User: What surface does this 75-residue minibinder cover on its target, a hemerythrin-like domain-containing protein from Actinomycetes?

Target: MPAVPDRLAAWGQQLVETHDRLRDELDRLLDELDETSALTPDLRSHCVAFCGAVGRHHTSEDGTAFPALAAQYPELQDTLDGLARDHHVVAGILQSIDAVLTGSDDLAQARSDIDGLAAILESHFRWEERAIVAALDGLAEPGLTAERLFGREV

Starting binder: NKEKKELIKILKYILKKTKNKKIKFIIKKIIKFLKNGDKPRYAEEKLKILESLFKDFPFSFLKEDLKDYIKKLLQ

Structure prediction before any mutation:
Amino acid sequence: MPAVPDRLAAWGQQLVETHDRLRDELDRLLDELDETSALTPDLRSHCVAFCGAVGRHHTSEDGTAFPALAAQYPELQDTLDGLARDHHVVAGILQSIDAVLTGSDDLAQARSDIDGLAAILESHFRWEERAIVAALDGLAEPGLTAERLFGREV
Amino acid sequence: NKEKKELIKILKYILKKTKNKKIKFIIKKIIKFLKNGDKPRYAEEKLKILESLFKDFPFSFLKEDLKDYIKKLLQ
């Protein structure tokens, strides 16, 4: 059913919804970390899945959402470059978490890295939403989907 | 206050993880600036000083959070 095209005029809201899904998943992950005495296989799998979802989200923004915005709003290029640089900071933290999960098995270090990730993602999500939500709502490019723009799973 | 403490927490985490010496230096100066408890009566000058420190700083999310914090002090 073609209800999706009516939602295309609200890509800014779709970004916020994508971020809210990640916020919720991170909260659940933090709760699990508080409820455990060790990095169990299930907890490791959850951490890996969450980090993958964050990575896919930023990869889709870098590859689709930001180029589409830059093409339509060239004046946003400096802002978009800054947001893409933020994604590199996040990617570095995701690599640190991966190193803990695959090597040290240190629950306290994993918790510290995930706490750092949570604080940085929230700051980044707030700024990104302020910076591009209105511009996203104005995108006219045809053929866009939430998956292509934001890495949102079906 | 708690907002300043959260900003310092984020900055300290990044300081621990970054390898770039120039960025480490900038982060240390920002943390020192925040910790030394500047009085609100100079908040506009402090914003200009922070913006100058951020000229080569690559973390847009932190710049905007710090700007927001100082703007709240002006209100």
């Amino acid at each position: 059913m073609p209800a999706v095209p009516d939602r295309l005029a609200a890509w800014g809201q779709q970004l916020v919804e994508t971020h809210d899904r990640l916020r919720d998943e991170l909260d659940r992950l933090l709760d699990e970390l508080d409820e455990t005495s060790a990095l169990t296989p299930d907890l490791r799998s959850h951490c890996v899945a969450f980090c993958g979802a964050v990575g896919r989200h930023h990869t889709s923004e870098d590859g689709t959402a930001f180029p589409a915005l830059a093409a339509q709003y060239p004046e946003l290029q400096d802002t978009l470059d800054g947001l893409a640089r933020d994604h590199h900071v996040v990617a570095g933290i995701l690599q640190s978490i991966d190193a803990v999960l695959t090597g040290s098995d240190d629950l306290a270090q994993a918790r510290s890295d995930i706490d750092g990730l949570a604080a940085i993602l929230e700051s980044h999500f707030r700024w990104e939403e302020r910076a591009i939500v209105a511009a996203l709502d104005g995108l006219a490019e045809p053929g866009l989907t939430a998956e292509r723009l934001f890495g949102r799973e079906v | 206050n708690k907002e300043k403490k959260e900003l310092i927490k984020i900055l300290k985490y990044i300081l621990k993880k970054t390898k770039n010496k120039k960025i480490k230096f900038i982060i240390k100066k920002i943390i020192k600036f925040l910790k030394n408890g500047d009085k609100p009566r100079y908040a506009e000058e402090k914003l200009k000083i922070l913006e100058s420190l951020f000229k080569d700083f690559p973390f847009s999310f932190l710049k905007e959070d710090l700007k927001d914090y100082i703007k709240k002090l002006l209100q």

Expert: It covers a helical face with a nonpolar middle, including target V89, I93, G116, A119 and I120. Around this lie the target's acidic D86 and D113, polar S123, aromatic W127 and basic R126 and R130. The binder meets it with helix 1, helix 4 and the loop before helix 4. All structures here are predictions, and every verdict on binding is computed from them, not measured.

User: What does K17->R do? Binder K17, in helix 1, forms a salt bridge with target D113.

Expert: It is predicted to be neutral. Arginine keeps the positive charge and makes the same bridge. The starting design remains the parent, the best design so far, on which each mutant is built.

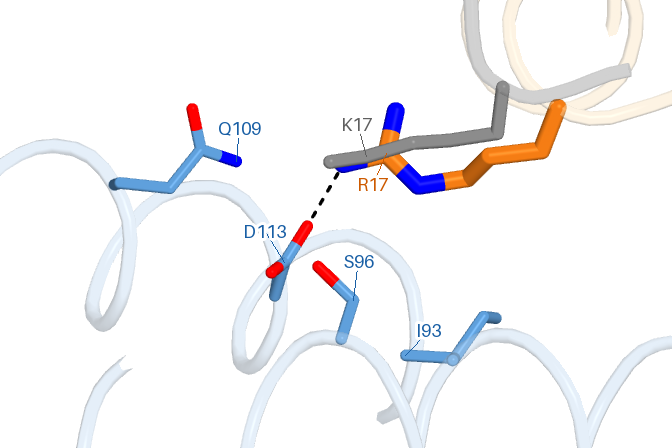
K17->R near target I93, S96 and D113, with the old side chain gray, the new one orange and target residues blue. Throughout, dashed lines are the polar contacts of just the one model drawn; the text follows the consensus of the predictions, so the two can differ.

User: And P58->G? This loop proline only grazes target R85 and D86.

Expert: Predicted affinity is lower, and the mutant has no reliable docked position. Proline restricts the backbone while glycine frees it, so the loop may hold the neighboring binder residues F59 and S60 less firmly. The parent keeps P58.

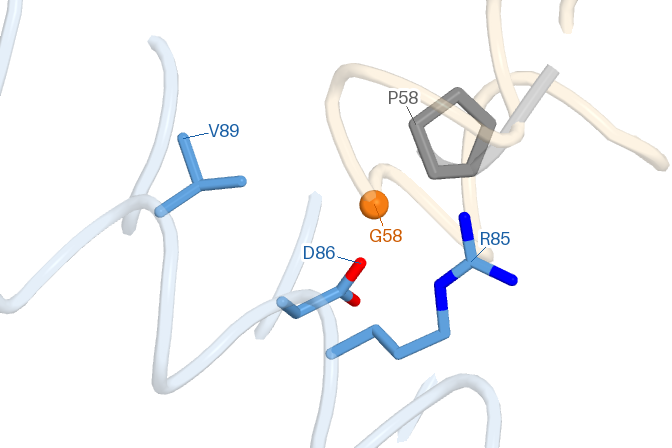
P58->G beside target R85, D86 and V89.

User: What about N1->D, at the binder's N-terminus, which has no lasting contact with the target?

Expert: Predicted binding is essentially unchanged. The aspartate makes no steady contact either, so its charge probably matters little here. The parent stays.

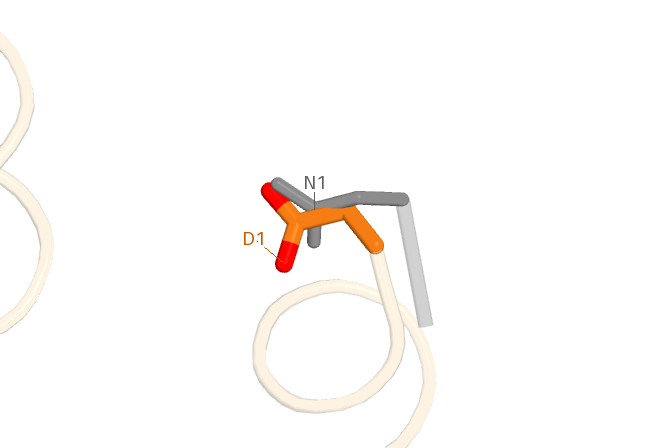
N1->D, with no target residue near enough to show.

User: Binder D68, in helix 4, forms a salt bridge with target R130. How does D68->F fare?

Expert: It is predicted to weaken binding and is dropped. The complex is too uncertain to show new contacts. Phenylalanine gives up the charge pairing and adds a bulky ring, and either could be the cost.

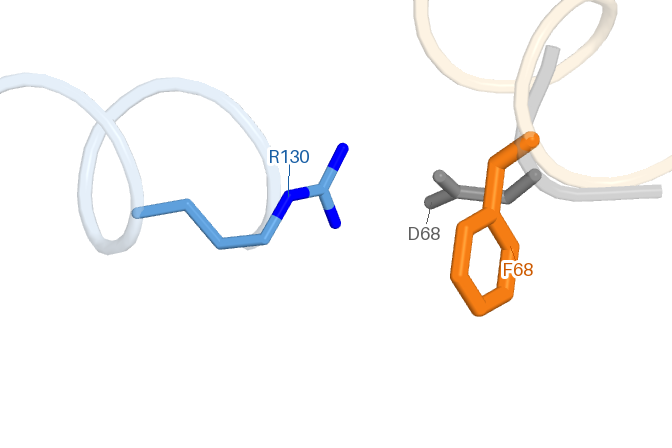
D68->F next to target R130.

User: What about Y13->H + K16->R in helix 1? Y13 lies against target I93, D113, G116 and I120 and hydrogen-bonds to D113, while K16 just brushes target S112.

Expert: This mutant is predicted to bind worse, with no dependable placement, and is set aside. A smaller, more polar histidine may cover the nonpolar patch poorly, although a contribution from R16 cannot be excluded.

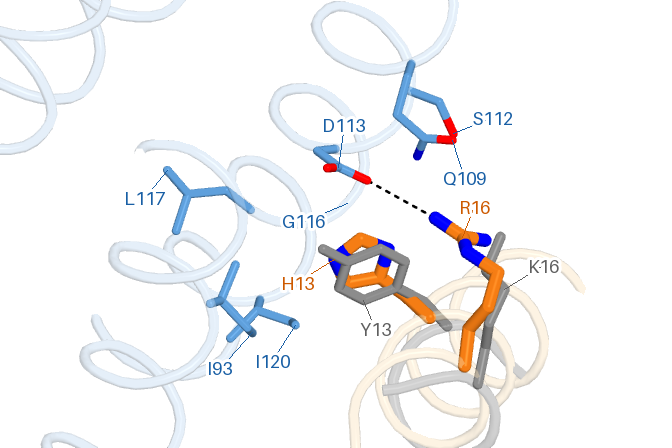
Y13->H + K16->R with target I93, S112, D113, G116 and I120.

User: Consider K17->S + F61->L + D65->Y. K17 pairs with target D113. In helix 4, F61 contacts target D86, I120, S123 and H124, and D65 hydrogen-bonds to target S123 and pairs with R126.

Expert: The combination is predicted to be deleterious, and its binding mode is unresolved. It removes two charged partners and shrinks a central aromatic side chain, so no single cause can be assigned. None of it carries forward.

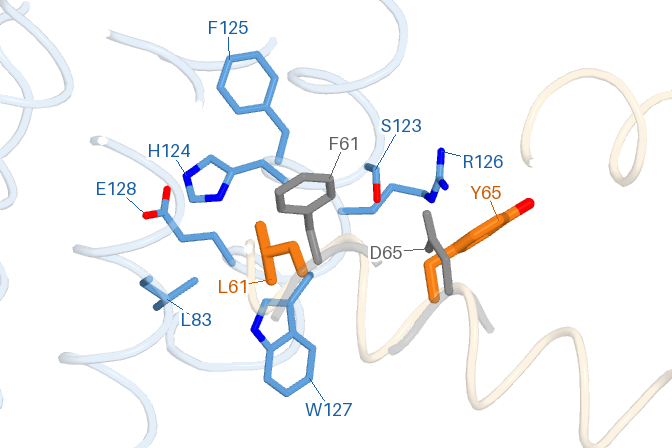
F61->L + D65->Y, overlaid on the parent's pose, near target S123, H124, R126 and W127.

User: And Y13->Q + S60->V + E64->L? Y13 covers the patch around target I120. In helix 4, S60 hydrogen-bonds to target D86 and the backbone of G82, and E64 rests on target W127.

Expert: Predicted affinity is much lower, with no credible docking, so the parent stands. Glutamine lacks the ring and valine lacks serine's hydroxyl. Both are plausible costs, but neither can be separated from the change at 64.

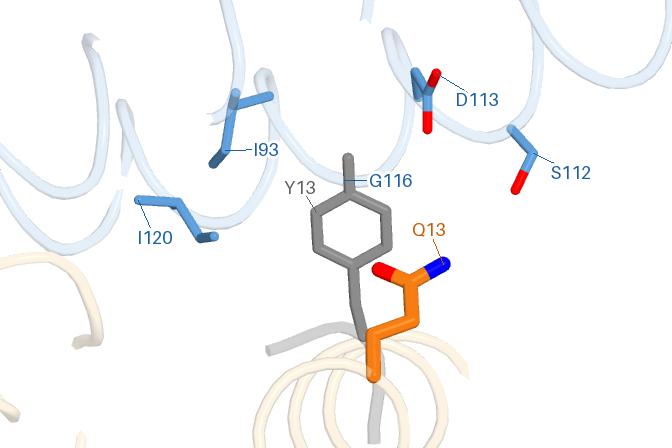
Y13->Q, overlaid on the parent's pose, among target I93, D113, G116 and I120.

User: What happens with L62->K? This helix 4 leucine hardly reaches target S123.

Expert: It is predicted to be damaging and is discarded. The mutant cannot be placed with confidence, and so faint a contact does not explain why. Leucine may support the binder's own packing in a way charged lysine cannot.

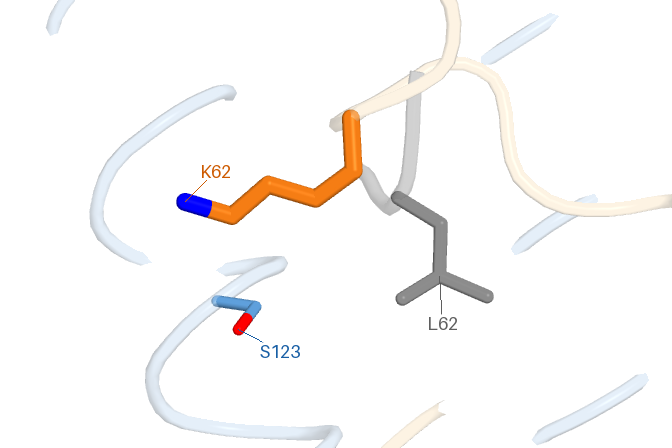
L62->K near target S123.

User: How about E6->I + D65->N? E6, in helix 1, has no steady target contact, and D65 engages target S123 and R126.

Expert: Predicted affinity is much higher, and this mutant becomes the parent. I6 still makes no steady contact. N65 gives up the R126 salt bridge but hydrogen-bonds to target S123, through both side chain and backbone, and to R130. Binder E3 now pairs with R126, and binder F61 gains contact with W127 while losing its backbone bond to S123. Binder D68 rests against R130 without its salt bridge.

An amide can both donate and accept hydrogen bonds, which may suit this site. Isoleucine could also help by steadying helix 1, so the credit belongs to the pair.

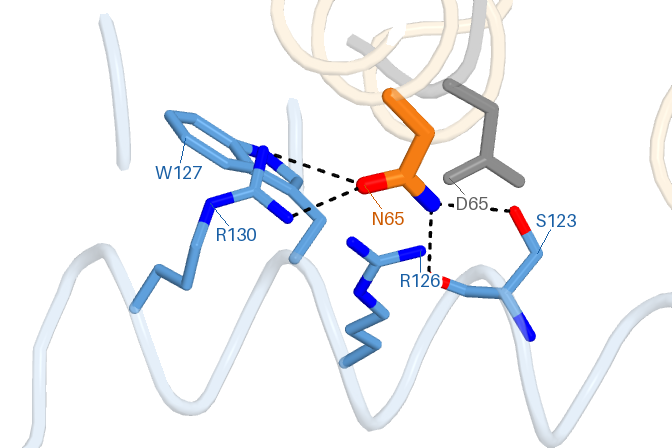
D65->N among target S123, R126, W127 and R130.

User: What does K17->R do in this parent, where K17 still bridges to target D113?

Expert: Here it is predicted to weaken binding greatly, and no trustworthy pose emerges. The contacts do not explain why a swap that was neutral earlier differs now, but its effect seems to depend on the rest of the binder. The parent keeps K17.

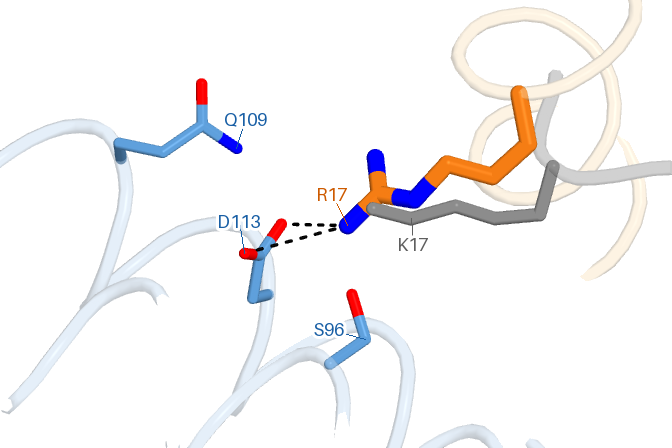
K17->R near target S96, Q109 and D113.

User: And Y13->F + F59->R? Y13 sits on the patch around target I93 and I120, and F59, in the loop, leans on target V89.

Expert: The mutant is predicted to bind much worse, with its position left uncertain, and is not kept. Phenylalanine preserves the ring at 13, whereas arginine brings a charge to a nonpolar contact. That makes R59 the likelier cause, though it is not isolated.

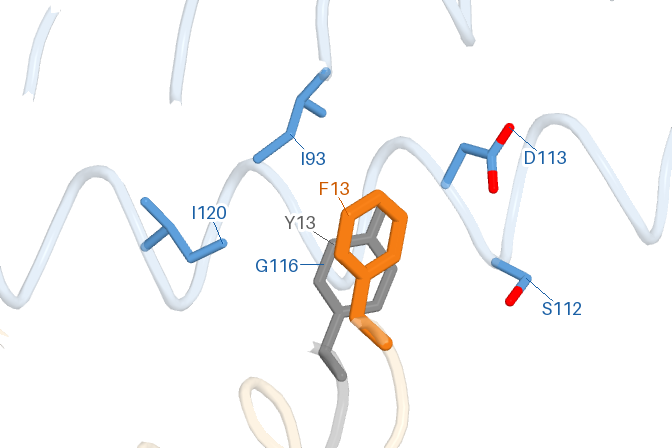
Y13->F with target I93, D113, G116 and I120.

User: Binder I10, in helix 1, packs against target A119 and I120. What does I10->S do?

Expert: It is predicted to strengthen binding and gives the new parent. S10 hydrogen-bonds to target S123 and the backbone of A119, and binder I6 now touches target E122. Binder N65 loses its bond to the S123 side chain, and binder E3 its bridge to R126, while binder K72 no longer sits close to the like-charged R126. A small hydroxyl side chain probably lets the helix settle against polar groups that isoleucine cannot bond with.

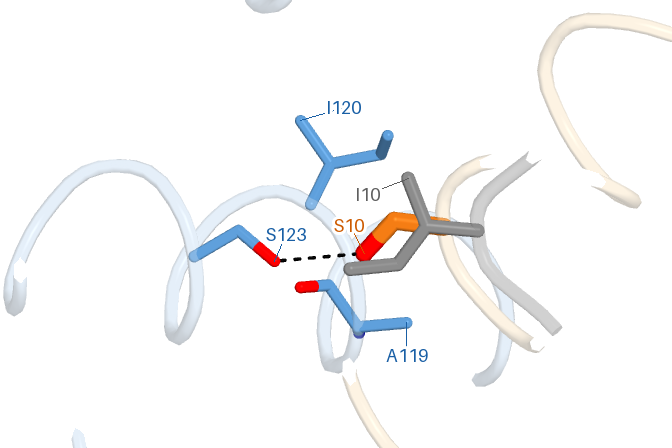
I10->S beside target A119, I120 and S123.

User: What about E3->G + I14->V + D68->L? In helix 1, E3 now only skims target R126, and I14 contacts target I120. D68 lies against target R130.

Expert: Together they are predicted to be tolerated, with no clear gain, so the parent is unchanged. G3 stays marginal, the shorter V14 scarcely reaches I120, and L68 still lies against R130. This parent seems not to need a charge at 68, although opposing effects could cancel.

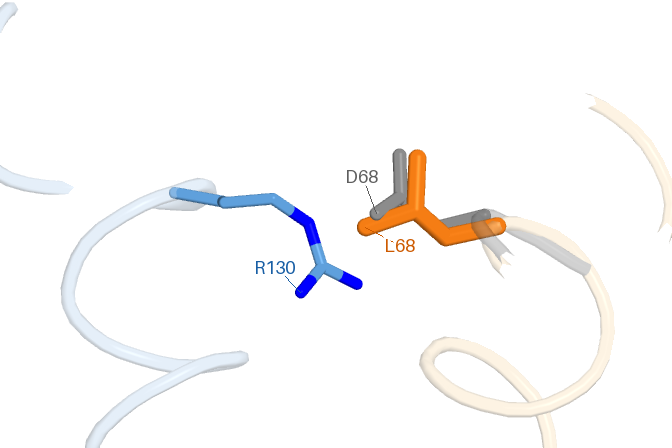
D68->L next to target R130.

User: How does K17->H + F59->K fare? K17 pairs with target D113, and F59 contacts target V89.

Expert: It is predicted to be strongly deleterious, with no convincing arrangement of the complex, and is dropped. Histidine is shorter and mostly uncharged, so it probably loses the bridge. Lysine again puts a positive charge beside V89. Either or both may be responsible.

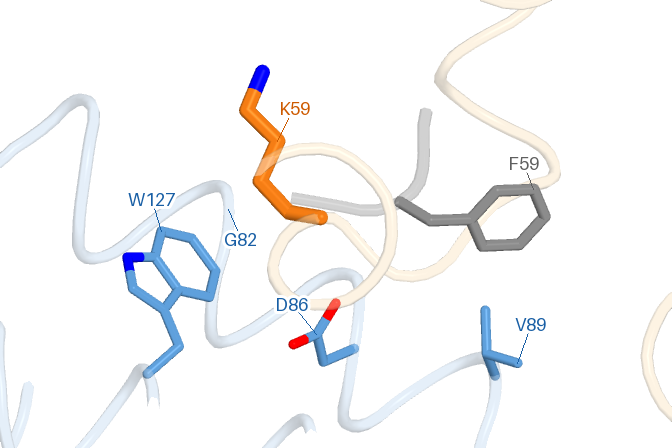
F59->K near target G82, D86, V89 and W127.

User: And Y13->L + N65->E? Y13 now covers target I93, G116 and I120, and N65 hydrogen-bonds to target R130 and the backbone of S123.

Expert: Predicted affinity is far lower and the docking is unreliable, so neither is retained. Leucine lacks a flat ring to lay over G116. Glutamate is longer than asparagine and cannot donate a hydrogen bond to a backbone carbonyl. Their separate effects are unknown.

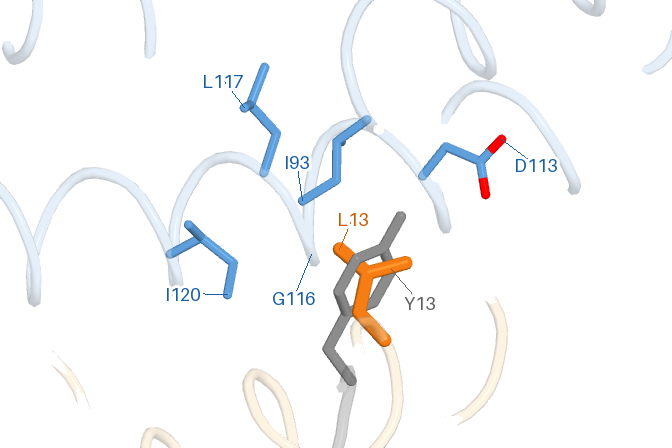
Y13->L among target I93, D113, G116 and I120.

User: What about Y13->F + K17->R + F59->M? The old residues contact the target's I93, G116 and I120 patch, D113, and V89, respectively.

Expert: This mutant is predicted to bind better and replaces the parent. F13 covers the same patch and also touches D113. R17 leaves the salt bridge to lie against target I93 and hydrogen-bond to target S96, while M59 keeps the V89 contact.

No mutation earns the credit alone. Still, F13 appears both here and in the much weaker predicted mutant with R59, which fits a preference for a nonpolar residue at 59. R17 again seems to depend on its surroundings.

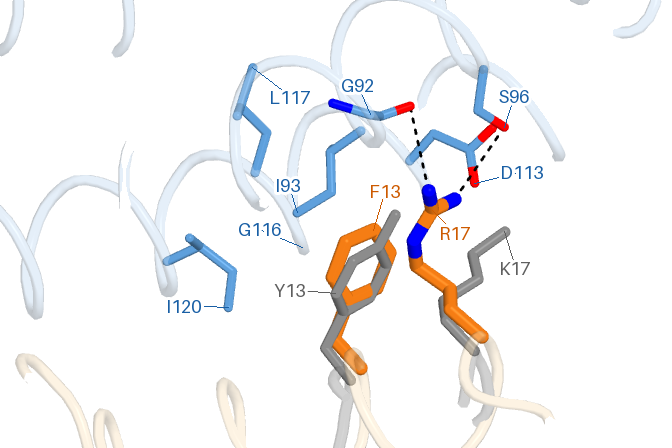
Y13->F + K17->R with target I93, S96, D113, G116 and I120.

User: Which design is best overall?

Expert: That one, which carries E6->I + I10->S + Y13->F + K17->R + F59->M + D65->N. Its modelled interface is confident, and its predicted affinity is much higher than that of the start.

Final binder: NKEKKILIKSLKFILKRTKNKKIKFIIKKIIKFLKNGDKPRYAEEKLKILESLFKDFPMSFLKENLKDYIKKLLQ

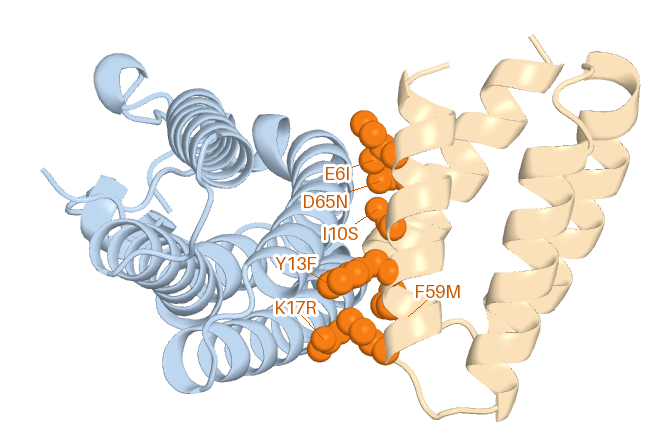
The final complex, with the target pale blue, the binder pale orange and side chains that differ from the start as orange spheres.

User: What does this target want from a binder?

Expert: On helix 1, the predictions favor a tyrosine or phenylalanine ring at 13 over target I93, G116 and I120, and a small hydroxyl at 10 for target A119 and S123. They favor a long basic side chain at 17, reaching target D113 or S96, though lysine and arginine are not always interchangeable. Binder I6, K9 and I14 add contacts with target E122, D115 and I120, respectively.

In the loop, they favor proline at 58 and a nonpolar residue at 59 against target V89. On helix 4, the best design keeps S60 bonded to target G82 and D86, F61 against target I120, H124 and W127, and E64 on W127, with an amide at 65 linking target S123 and R130. Support for these helix 4 choices comes from contacts and combined mutations.

The single mutations argue against glycine at 58, lysine at 62 and phenylalanine at 68. Less directly, the predictions disfavor a positive charge at 59 and histidine, glutamine or leucine at 13.